Designing a minibinder against NusG

The target is transcription termination/antitermination protein NusG from Candidatus Nardonella dryophthoridicola: MKKWYVIKIFSKFKNNIIKNIFNFNKNISLYKYFIDKIVFFNYNKYNYNNNCIYLNFFINNYTIKYINNIPNVLGFINKNKYNYPLYIDDKYINNILISEYNIKLISNKFLKKNDKIIIKNSEFYNFLGTIKKIDFDNFDLVVKIFLLGKKKYVKLNFYEIKKINYYENKTYC

The starting binder has 66 residues: MRIRDLPEVSLDEDFDRLDRGDEEPVVVRGDNGTPALAEVPPAQRRPGLPPFAVVLTFLTPEELEQ

Predicted complex (target, then binder):
């Protein structure tokens, strides 16, 4: 059964990566390809770099090796402790395709209580916060911030936050 | 409209069309002739909202002829 996976890429090479997939993706049988679908985001106004591509394909050692060897592919985002890629639940992919929220919903599935985030809404723009509660059903979270030396709890949507990466400026998908 | 009647574009020649996520679906072909349907899900198109997904679905010969 084909499943959805997310790969991390260098965003400036997105087009070359998609071209590579087209050139490799051959009809193995009359009505079957290695990769069935590709989902990517074309542009976002809020400096969300399109650093991820979603692939629907059948995973095995051959397909993993191919994906990892595509130039400028950095690897699979969601992996177990043995570095084996984990699939994404169809519910989350369908939410991306049906709702108007981007890949943040997928990235925020990996959010944990006490993670550090930056707020991207207009009122508390660029405030640092700590996640205190996550609602994966409503895509809401409660974040602790400090305002004038006092702690404040703010309810935010997954869309309104960005997880901190101190060593990279790239957006996770 | 049938998939057969859709505009076809070369992946090399009009990659900007894919990045813009034009409302009209198109058939995109790679250099080896492999076809895919490129489309933007209708439910994601909202003015002033965050970026939308572009979905490429590789097409079988049977699907092209529908």
């Amino acid at each position: 059964m084909k499943k959805w996976y997310v790969i991390k890429i260098f965003s400036k090479f997105k087009n070359n990566i998609i071209k590579n997939i087209f050139n490799f993706n051959k009809n193995i049988s009359l009505y079957k390809y290695f990769i069935d679908k590709i989902v990517f985001f074309n542009y976002n106004k809020y400096n969300y770099n399109n650093n991820c591509i979603y692939l629907n394909f059948f995973i095995n050692n051959y397909t993993i090796k191919y994906i990892n060897n595509i130039p400028n592919v950095l690897g699979f985002i969601n992996k177990n402790k043995y570095n084996y890629p984990l699939y994404i639940d169809d519910k989350y992919i369908n939410n991306i395709l049906i709702s108007e929220y981007n890949i943040k919903l997928i990235s925020n599935k990996f959010l944990k209580k006490n993670d550090k985030i930056i707020i991207k809404n207009s009122e508390f723009y660029n405030f640092l916060g700590t996640i205190k509660k996550i609602d994966f059903d409503n895509f809401d979270l409660v974040v602790k911030i400090f305002l004038l030396g006092k702690k404040k709890y703010v309810k935010l949507n997954f869309y309104e936050i960005k997880k901190i990466n101190y060593y990279e400026n790239k957006t996770y998908c | 409209m049938r998939i057969r009647d859709l505009p076809e574009v070369s992946l090399d020649e009009d990659f900007d069309r894919l990045d813009r996520g034009d409302e009209e679906p198109v058939v995109v072909r790679g250099d080896n002739g492999t076809p895919a349907l490129a489309e933007v899900p209708p439910a994601q198109r909202r003015p002033g909202l965050p970026p939308f997904a572009v979905v490429l679905t590789f097409l079988t010969p049977e699907e092209l002829e529908q």

The site includes a target helix bearing I18, K19 and F22, a strand from D36 to F41, a loop with Y31 and Y33, and a patch from I96 to E100. The binder pairs its fourth strand with the target strand and lays its first helix against the target helix. All structures and binding effects here are computed estimates, and none has been tested by experiment.

Each trial makes two mutations in the parent, the best design so far, and is compared with it. Mutated residues always belong to the binder, and the parent stays unless a replacement is stated.

1. What do T34→V and Q44→F do? T34, in the third strand, rests on target Y33, while loop residue Q44 hydrogen-bonds to the backbone of target I96, L97 and S99. Result: a large predicted loss, with no reliable bound arrangement. Phenylalanine's side chain cannot make glutamine's hydrogen bonds, a plausible cause, though the mutations are not separated.

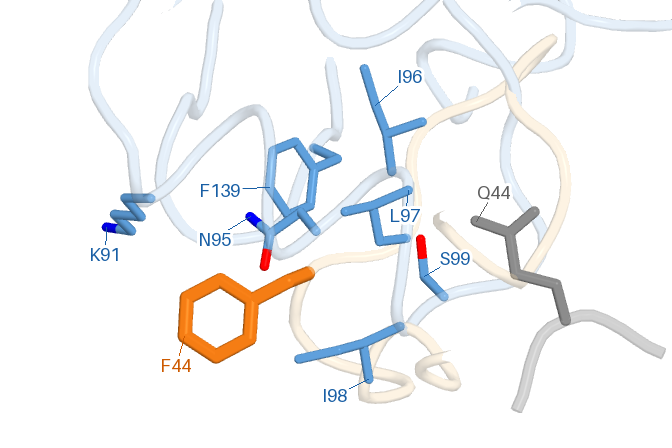
Q44→F overlaid beside target I96, L97 and S99, with the old side chain gray, the new one orange and target residues blue, as in every close-up. These views use one predicted model apiece and draw its polar contacts as dashes; the discussion ignores those that don't recur across predictions.

2. How does the binder take P51→I and V54→L? Loop residue P51 grazes target N42 and Y43, and V54, in the fourth strand, pairs backbones with target F40 and packs against it. Result: computed binding goes down sharply, and the binder cannot be placed with confidence. Losing proline may loosen the loop, and leucine favors strands less than valine does.

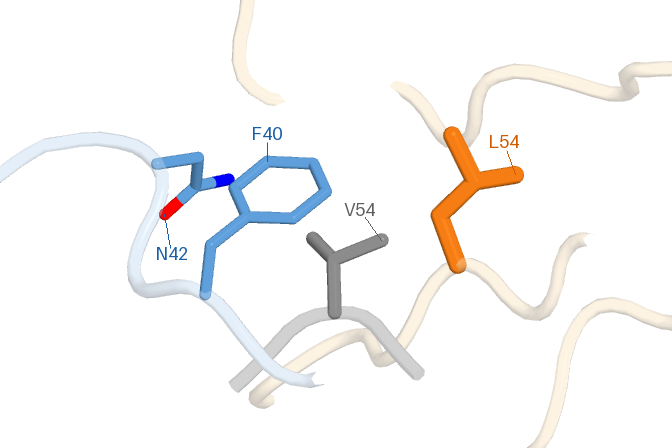
V54→L overlaid near target F40 and N42.

3. What follows from L11→F and R20→N in the first helix? L11 lies against target K19 and F22, and R20 only brushes target N42. Result: the pair is predicted to impair binding. F11 additionally reaches target N15 and I18, while N20 has no lasting partner. The wider contact does not explain the loss, and shows that touching more residues need not mean fitting better.

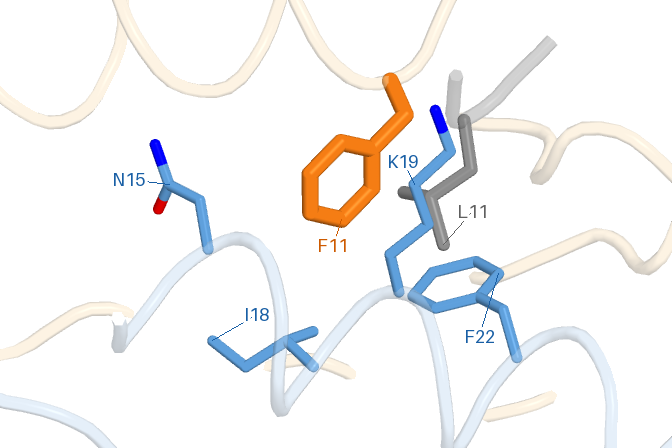
L11→F with target N15, I18, K19 and F22.

4. What happens with F15→Y and F58→T? Helix residue F15 contacts target N15 and I18. F58 ends the fourth strand among target I21, F22, N25, Y33 and I38. Result: the predicted loss is large, and no dependable complex emerges. Threonine probably leaves much of the ring's space empty, and tyrosine's hydroxyl may also be awkward to bury.

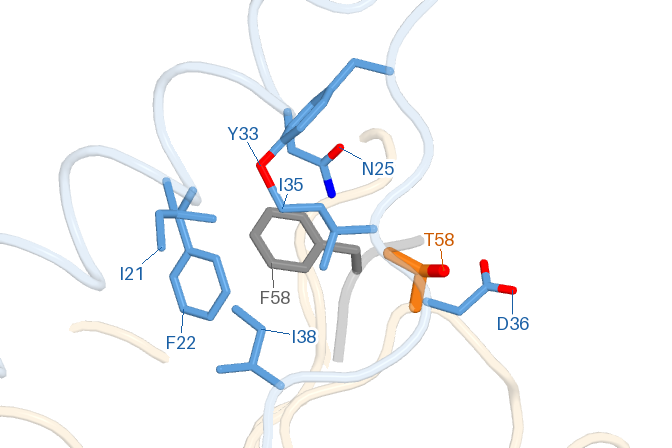
F58→T with target I21, F22, N25, Y33 and I38.

5. How do D19→L and L56→E fare? Helix residue D19 forms a salt bridge with target K14 and contacts target N42. L56, in the fourth strand, sits against target F22, I38 and F40. Result: computed binding falls steeply, leaving the binder's position uncertain. A charge among these nonpolar side chains is likely costly, and leucine at 19 cannot keep the salt bridge either.

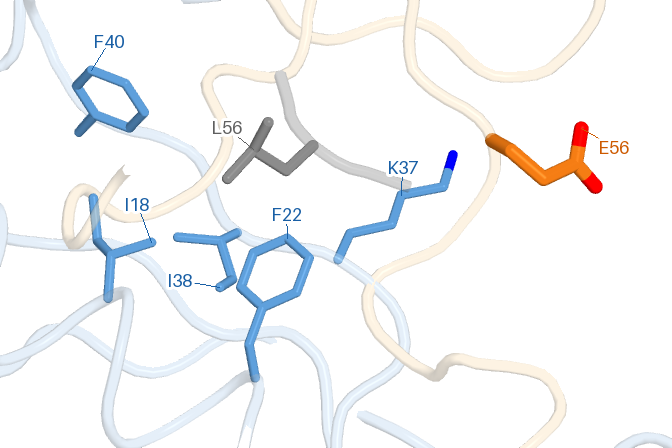
L56→E overlaid among target F22, I38 and F40.

6. What comes of L49→R and F58→L? Loop residue L49 has no regular partner, whereas F58 nestles between target I21, F22, N25, Y33 and I38. Result: a predicted loss. R49 gains a salt bridge to target E100, and L58 keeps its backbone pairing with target D36 but loses target I21 and Y33. The new charge pair may not make up for the thinner packing.

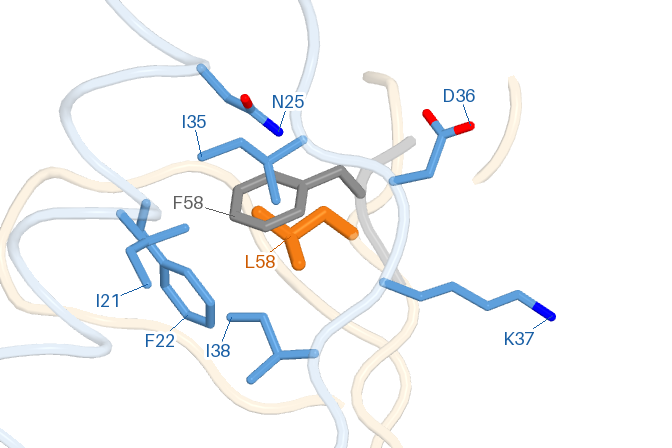
F58→L with target I21, F22, N25 and I38.

7. What is the effect of T34→V and P35→R? These third-strand neighbors both meet target Y33, T34 firmly and P35 only lightly. Result: the pair is predicted to improve binding and becomes the parent. V34 rests on target Y31, and R35 makes no lasting contact. Elsewhere, binder L18 meets target F40, binder F52 meets target E100, and binder T57 hydrogen-bonds to target K37, though some other packing is lost. Removing a proline may let the strand settle better, but neither mutation is tested alone.

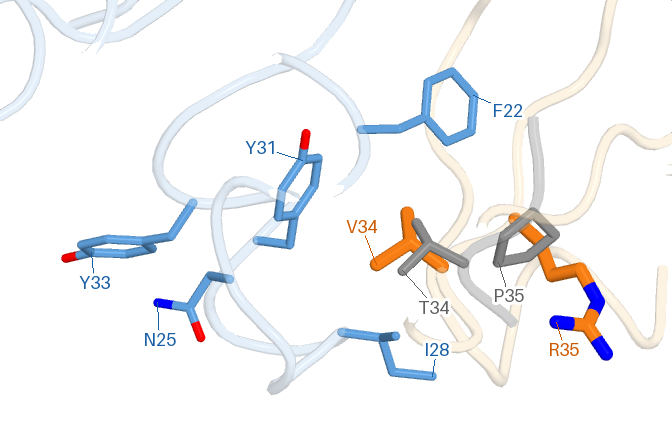
T34→V and P35→R near target F22, Y31 and Y33.

8. How does this parent respond to A43→D and F58→L? Loop residue A43 skims target Y101, and F58 now contacts target F22, Y31, I35 and I38. Result: computed binding goes down a long way, and the binder shifts. D43 finds no stable partner, and L58 loses target Y31 and I35 while meeting target D36 and K37. As in trial 6, leucine may underfill the site, and aspartate could add repulsion from target E100.

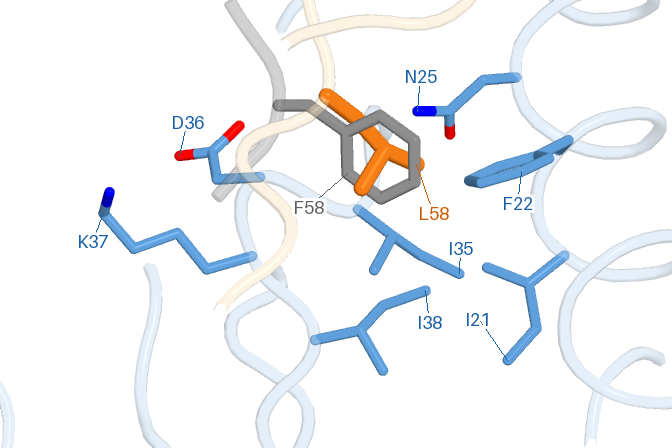
F58→L in an overlay with target F22, I35, D36, K37 and I38.

9. What do L11→N and Q44→D bring? L11 covers target K19 and F22. Q44 hydrogen-bonds to the backbone of target L97 and lies against target E100 and Y101. Result: a large predicted loss, with the binder displaced. N11 hardly reaches leucine's partners, and D44 holds no consistent contact. Asparagine probably covers nonpolar surface poorly, while aspartate is shorter than glutamine and cannot donate its hydrogen bond.

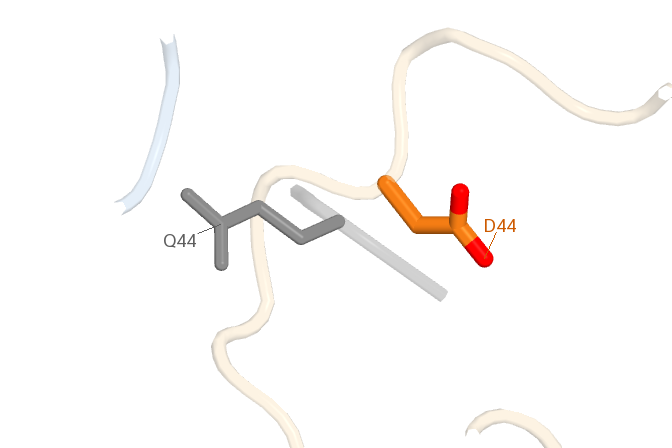
An overlay of Q44→D, drawn without target residues.

10. What happens to the third strand with V34→E and A36→Y? V34 leans on target Y31, and A36 on target F22. Result: computed binding goes down. E34 just grazes target F22, N23 and K26. Y36 contacts target F22 and I38 and hydrogen-bonds to target N25, but binder F58 loses target F22 and I35. The tyrosine may be competing for the space that F58 uses.

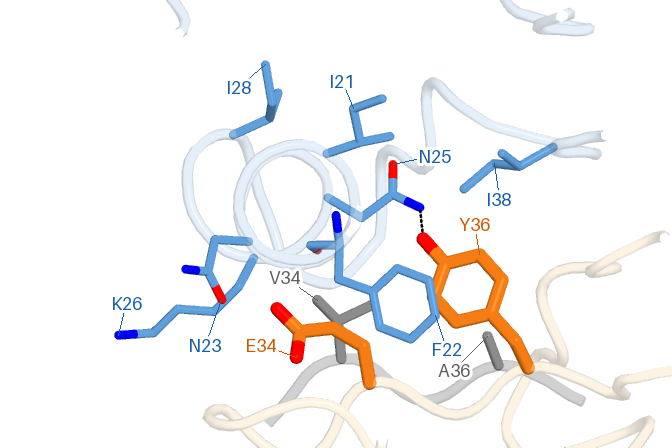
A36→Y and V34→E with target F22, N23, N25, K26 and I38.

11. How do E23→Q and V34→T compare with the parent? Loop residue E23 has no regular target contact, and V34 rests on target Y31. Result: a predicted gain, and this design becomes the parent, keeping R35. T34 returns to target Y33, while Q23 stays clear of the target. Threonine's hydroxyl or the removal of a negative charge could help, but the contacts do not settle the reason.

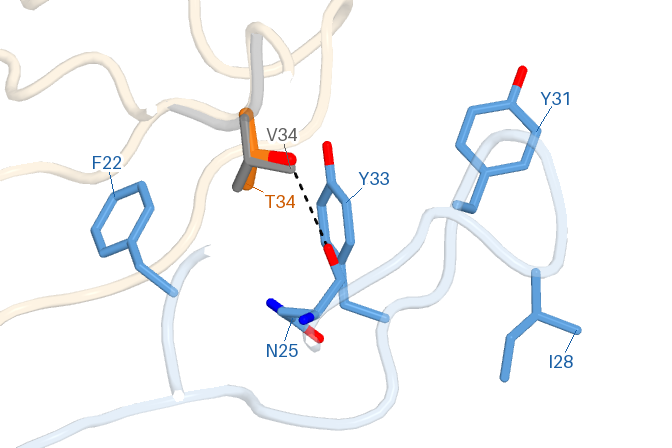
V34→T near target F22, Y31 and Y33.

12. What do the loop mutations A43→S and P50→A do? A43 sits against target I98, and P50 brushes target N42. Result: computed binding is about unchanged, so the parent stays. S43 hydrogen-bonds to the backbone of target L97, I98 and S99, and A50 packs against target N42. Such exposed hydrogen bonds may merely replace bonds to water.

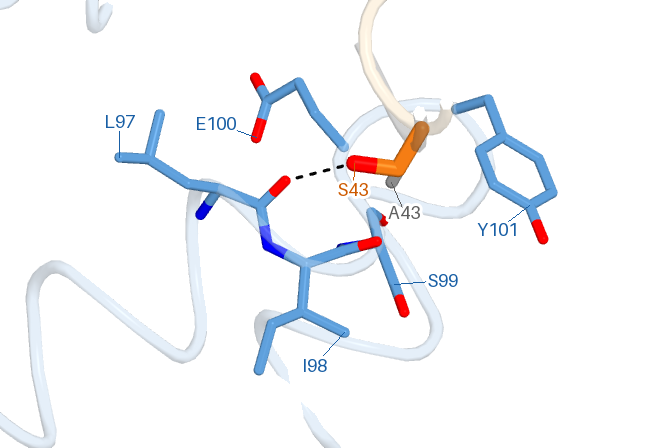
A43→S with target L97, I98 and S99.

13. What follows from L56→A and T60→A? L56 contacts target F22, I38 and F40, and T60, just past the fourth strand, contacts target Y31. Result: the pair is predicted to impair binding severely, and no trustworthy placement is found. Alanine at 56 probably leaves a cavity. Together with trial 5, this suggests that the position needs both bulk and nonpolar character.

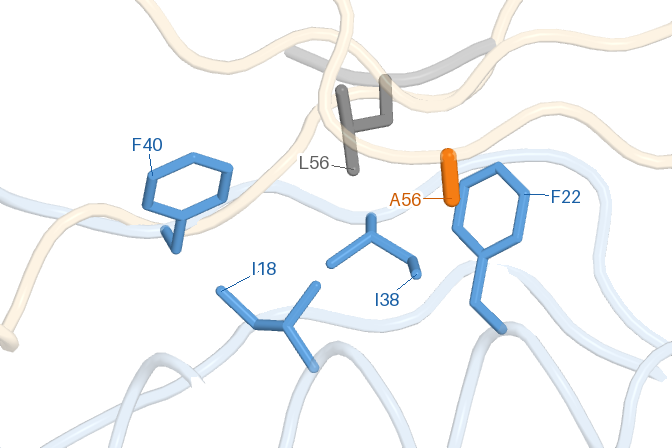
L56→A overlaid among target I18, F22, I38 and F40.

14. How do T34→V and T57→S fare? T34 rests on target Y33, and T57, in the fourth strand, both hydrogen-bonds to and packs against target K37. Result: a large predicted loss, and the binder moves. V34 has no steady partner, S57 keeps only the hydrogen bond, and binder P51 and F52 lose their backbone bonds to target N42. Since valine at 34 accompanies a gain in trial 7, suspicion falls on serine, which lacks threonine's methyl group and strand preference.

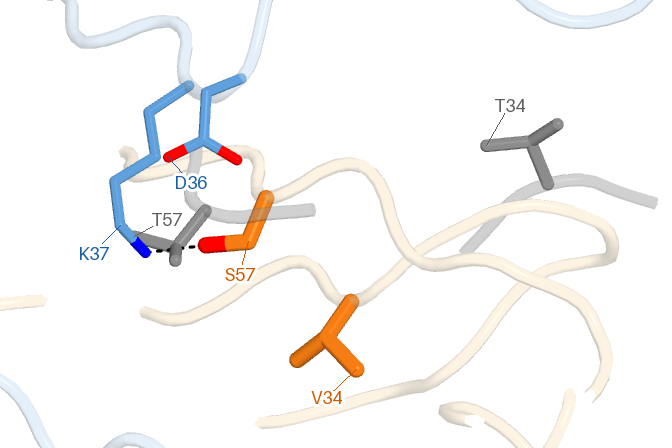
T57→S and T34→V in an overlay with target D36 and K37.

15. What comes of R29→L and F58→R? R29, in the second strand, has no lasting target contact, while F58 lies among target F22, N25, I35 and I38. Result: computed binding drops heavily, without a credible bound structure. Charged, flexible arginine probably suits this largely nonpolar site poorly, although leucine at 29 could also disturb the binder's fold.

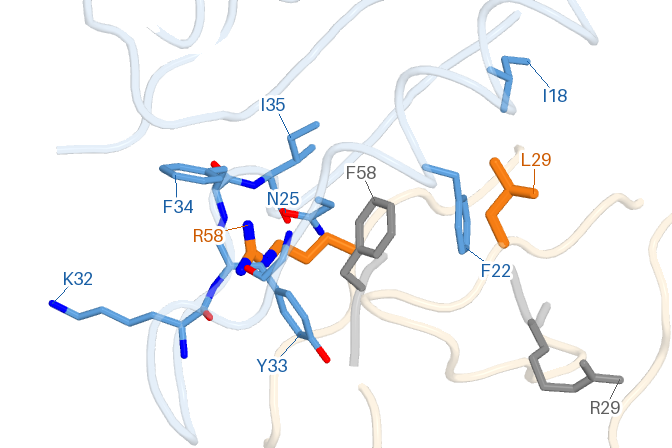
F58→R and R29→L overlaid near target F22, N25, Y33 and I35.

16. What is the effect of G30→S and V55→A? G30, in the second strand, skims target F22, and V55, in the fourth, spans target V39 and L97. Result: the predicted loss is large, with a shift in position. S30 presses against target F22, while A55 only grazes target I38 and V39. Alanine probably gives up a useful link between two parts of the site, and serine may crowd the ring.

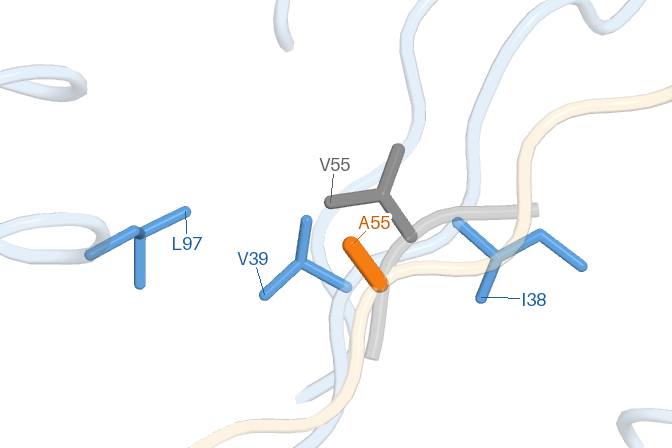
V55→A with target I38, V39 and L97.

17. How does the binder take A53→F and P61→S? A53, in the fourth strand, faces target F41, and P61, in the second helix, lightly touches target Y33. Result: computed binding goes down steeply. F53 contacts target V39, F41, I96 and L97, but binder V55 loses target L97, and S61 has no regular partner. The ring may displace existing packing, though the lost proline could matter too.

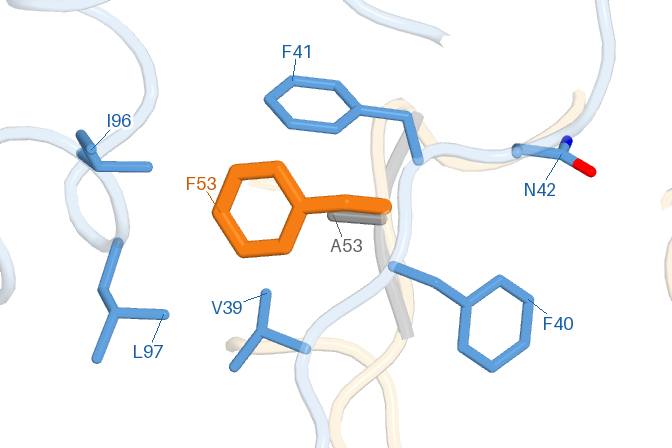
A53→F with target V39, F41, I96 and L97.

18. What happens with D31→T and V54→I? Loop residue D31 brushes target N23, and V54 pairs with and packs against target F40. Result: a large predicted loss, with the binder repositioned. T31 hydrogen-bonds to target N23 and I54 adds contact with target N42, but binder V55 loses target L97 and binder F15 loses target K19. Isoleucine suits strands well, so its extra bulk may be the difficulty, as may leucine's in trial 2. Neither is tested alone.

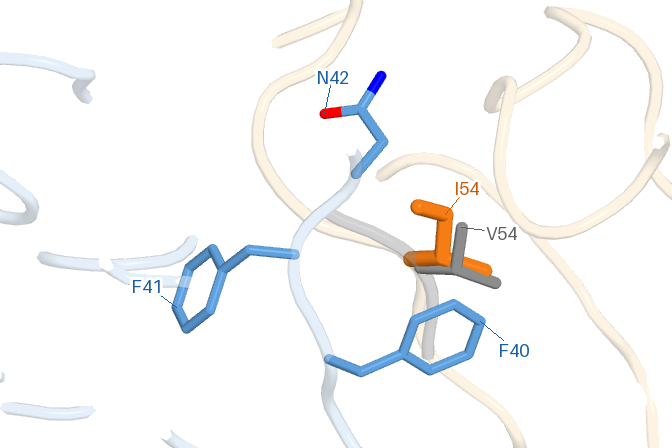
V54→I with target F40, F41 and N42.

The best design overall comes from trial 11: MRIRDLPEVSLDEDFDRLDRGDQEPVVVRGDNGTRALAEVPPAQRRPGLPPFAVVLTFLTPEELEQ

It is predicted to bind far better than the start, with a confidently modeled interface. Position 34 is threonine again, so only E23→Q and P35→R remain. Neither new side chain holds a steady target contact when introduced, which suggests an indirect benefit through the binder's shape or charge.

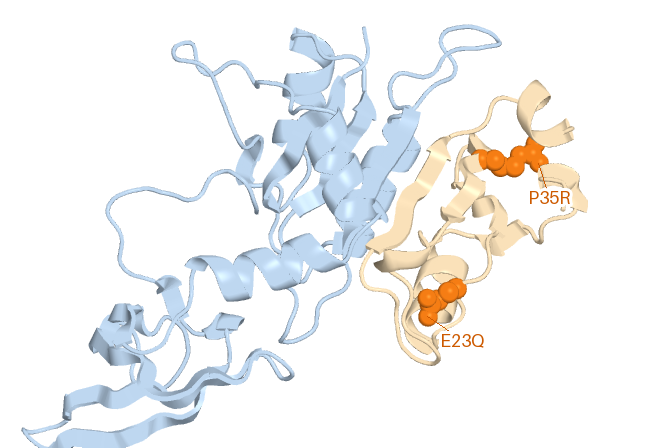
The final complex, with the target pale blue, the binder pale orange and side chains that differ from the start as orange spheres.

What does this target want from a binder? Because the mutations come in pairs, each preference is an inference. The predictions favor a strand paired with target D36 to F40, with further backbone bonds to target N42. Along that binder strand they favor small A53 against target F41, valines at 54 and 55, nonpolar L56 against target F22, I38 and F40, T57 beside target K37, and aromatic F58 against target F22 and I38.

Around the strand, the predictions favor binder L11 and F15 on the target helix, small A36 against target F22, and Q44 donating hydrogen bonds to the target backbone near L97. The best design also keeps the salt bridge from binder D12 to target K19, which no trial probes. Binder position 34 can take threonine or valine depending on context, and 43 tolerates alanine or serine.

The predictions argue against charged or smaller side chains at binder 56 and 58, trimming 55 or 57, and added bulk at 36, 53 or 54. New contacts appear most costly when they displace packing that the binder already has.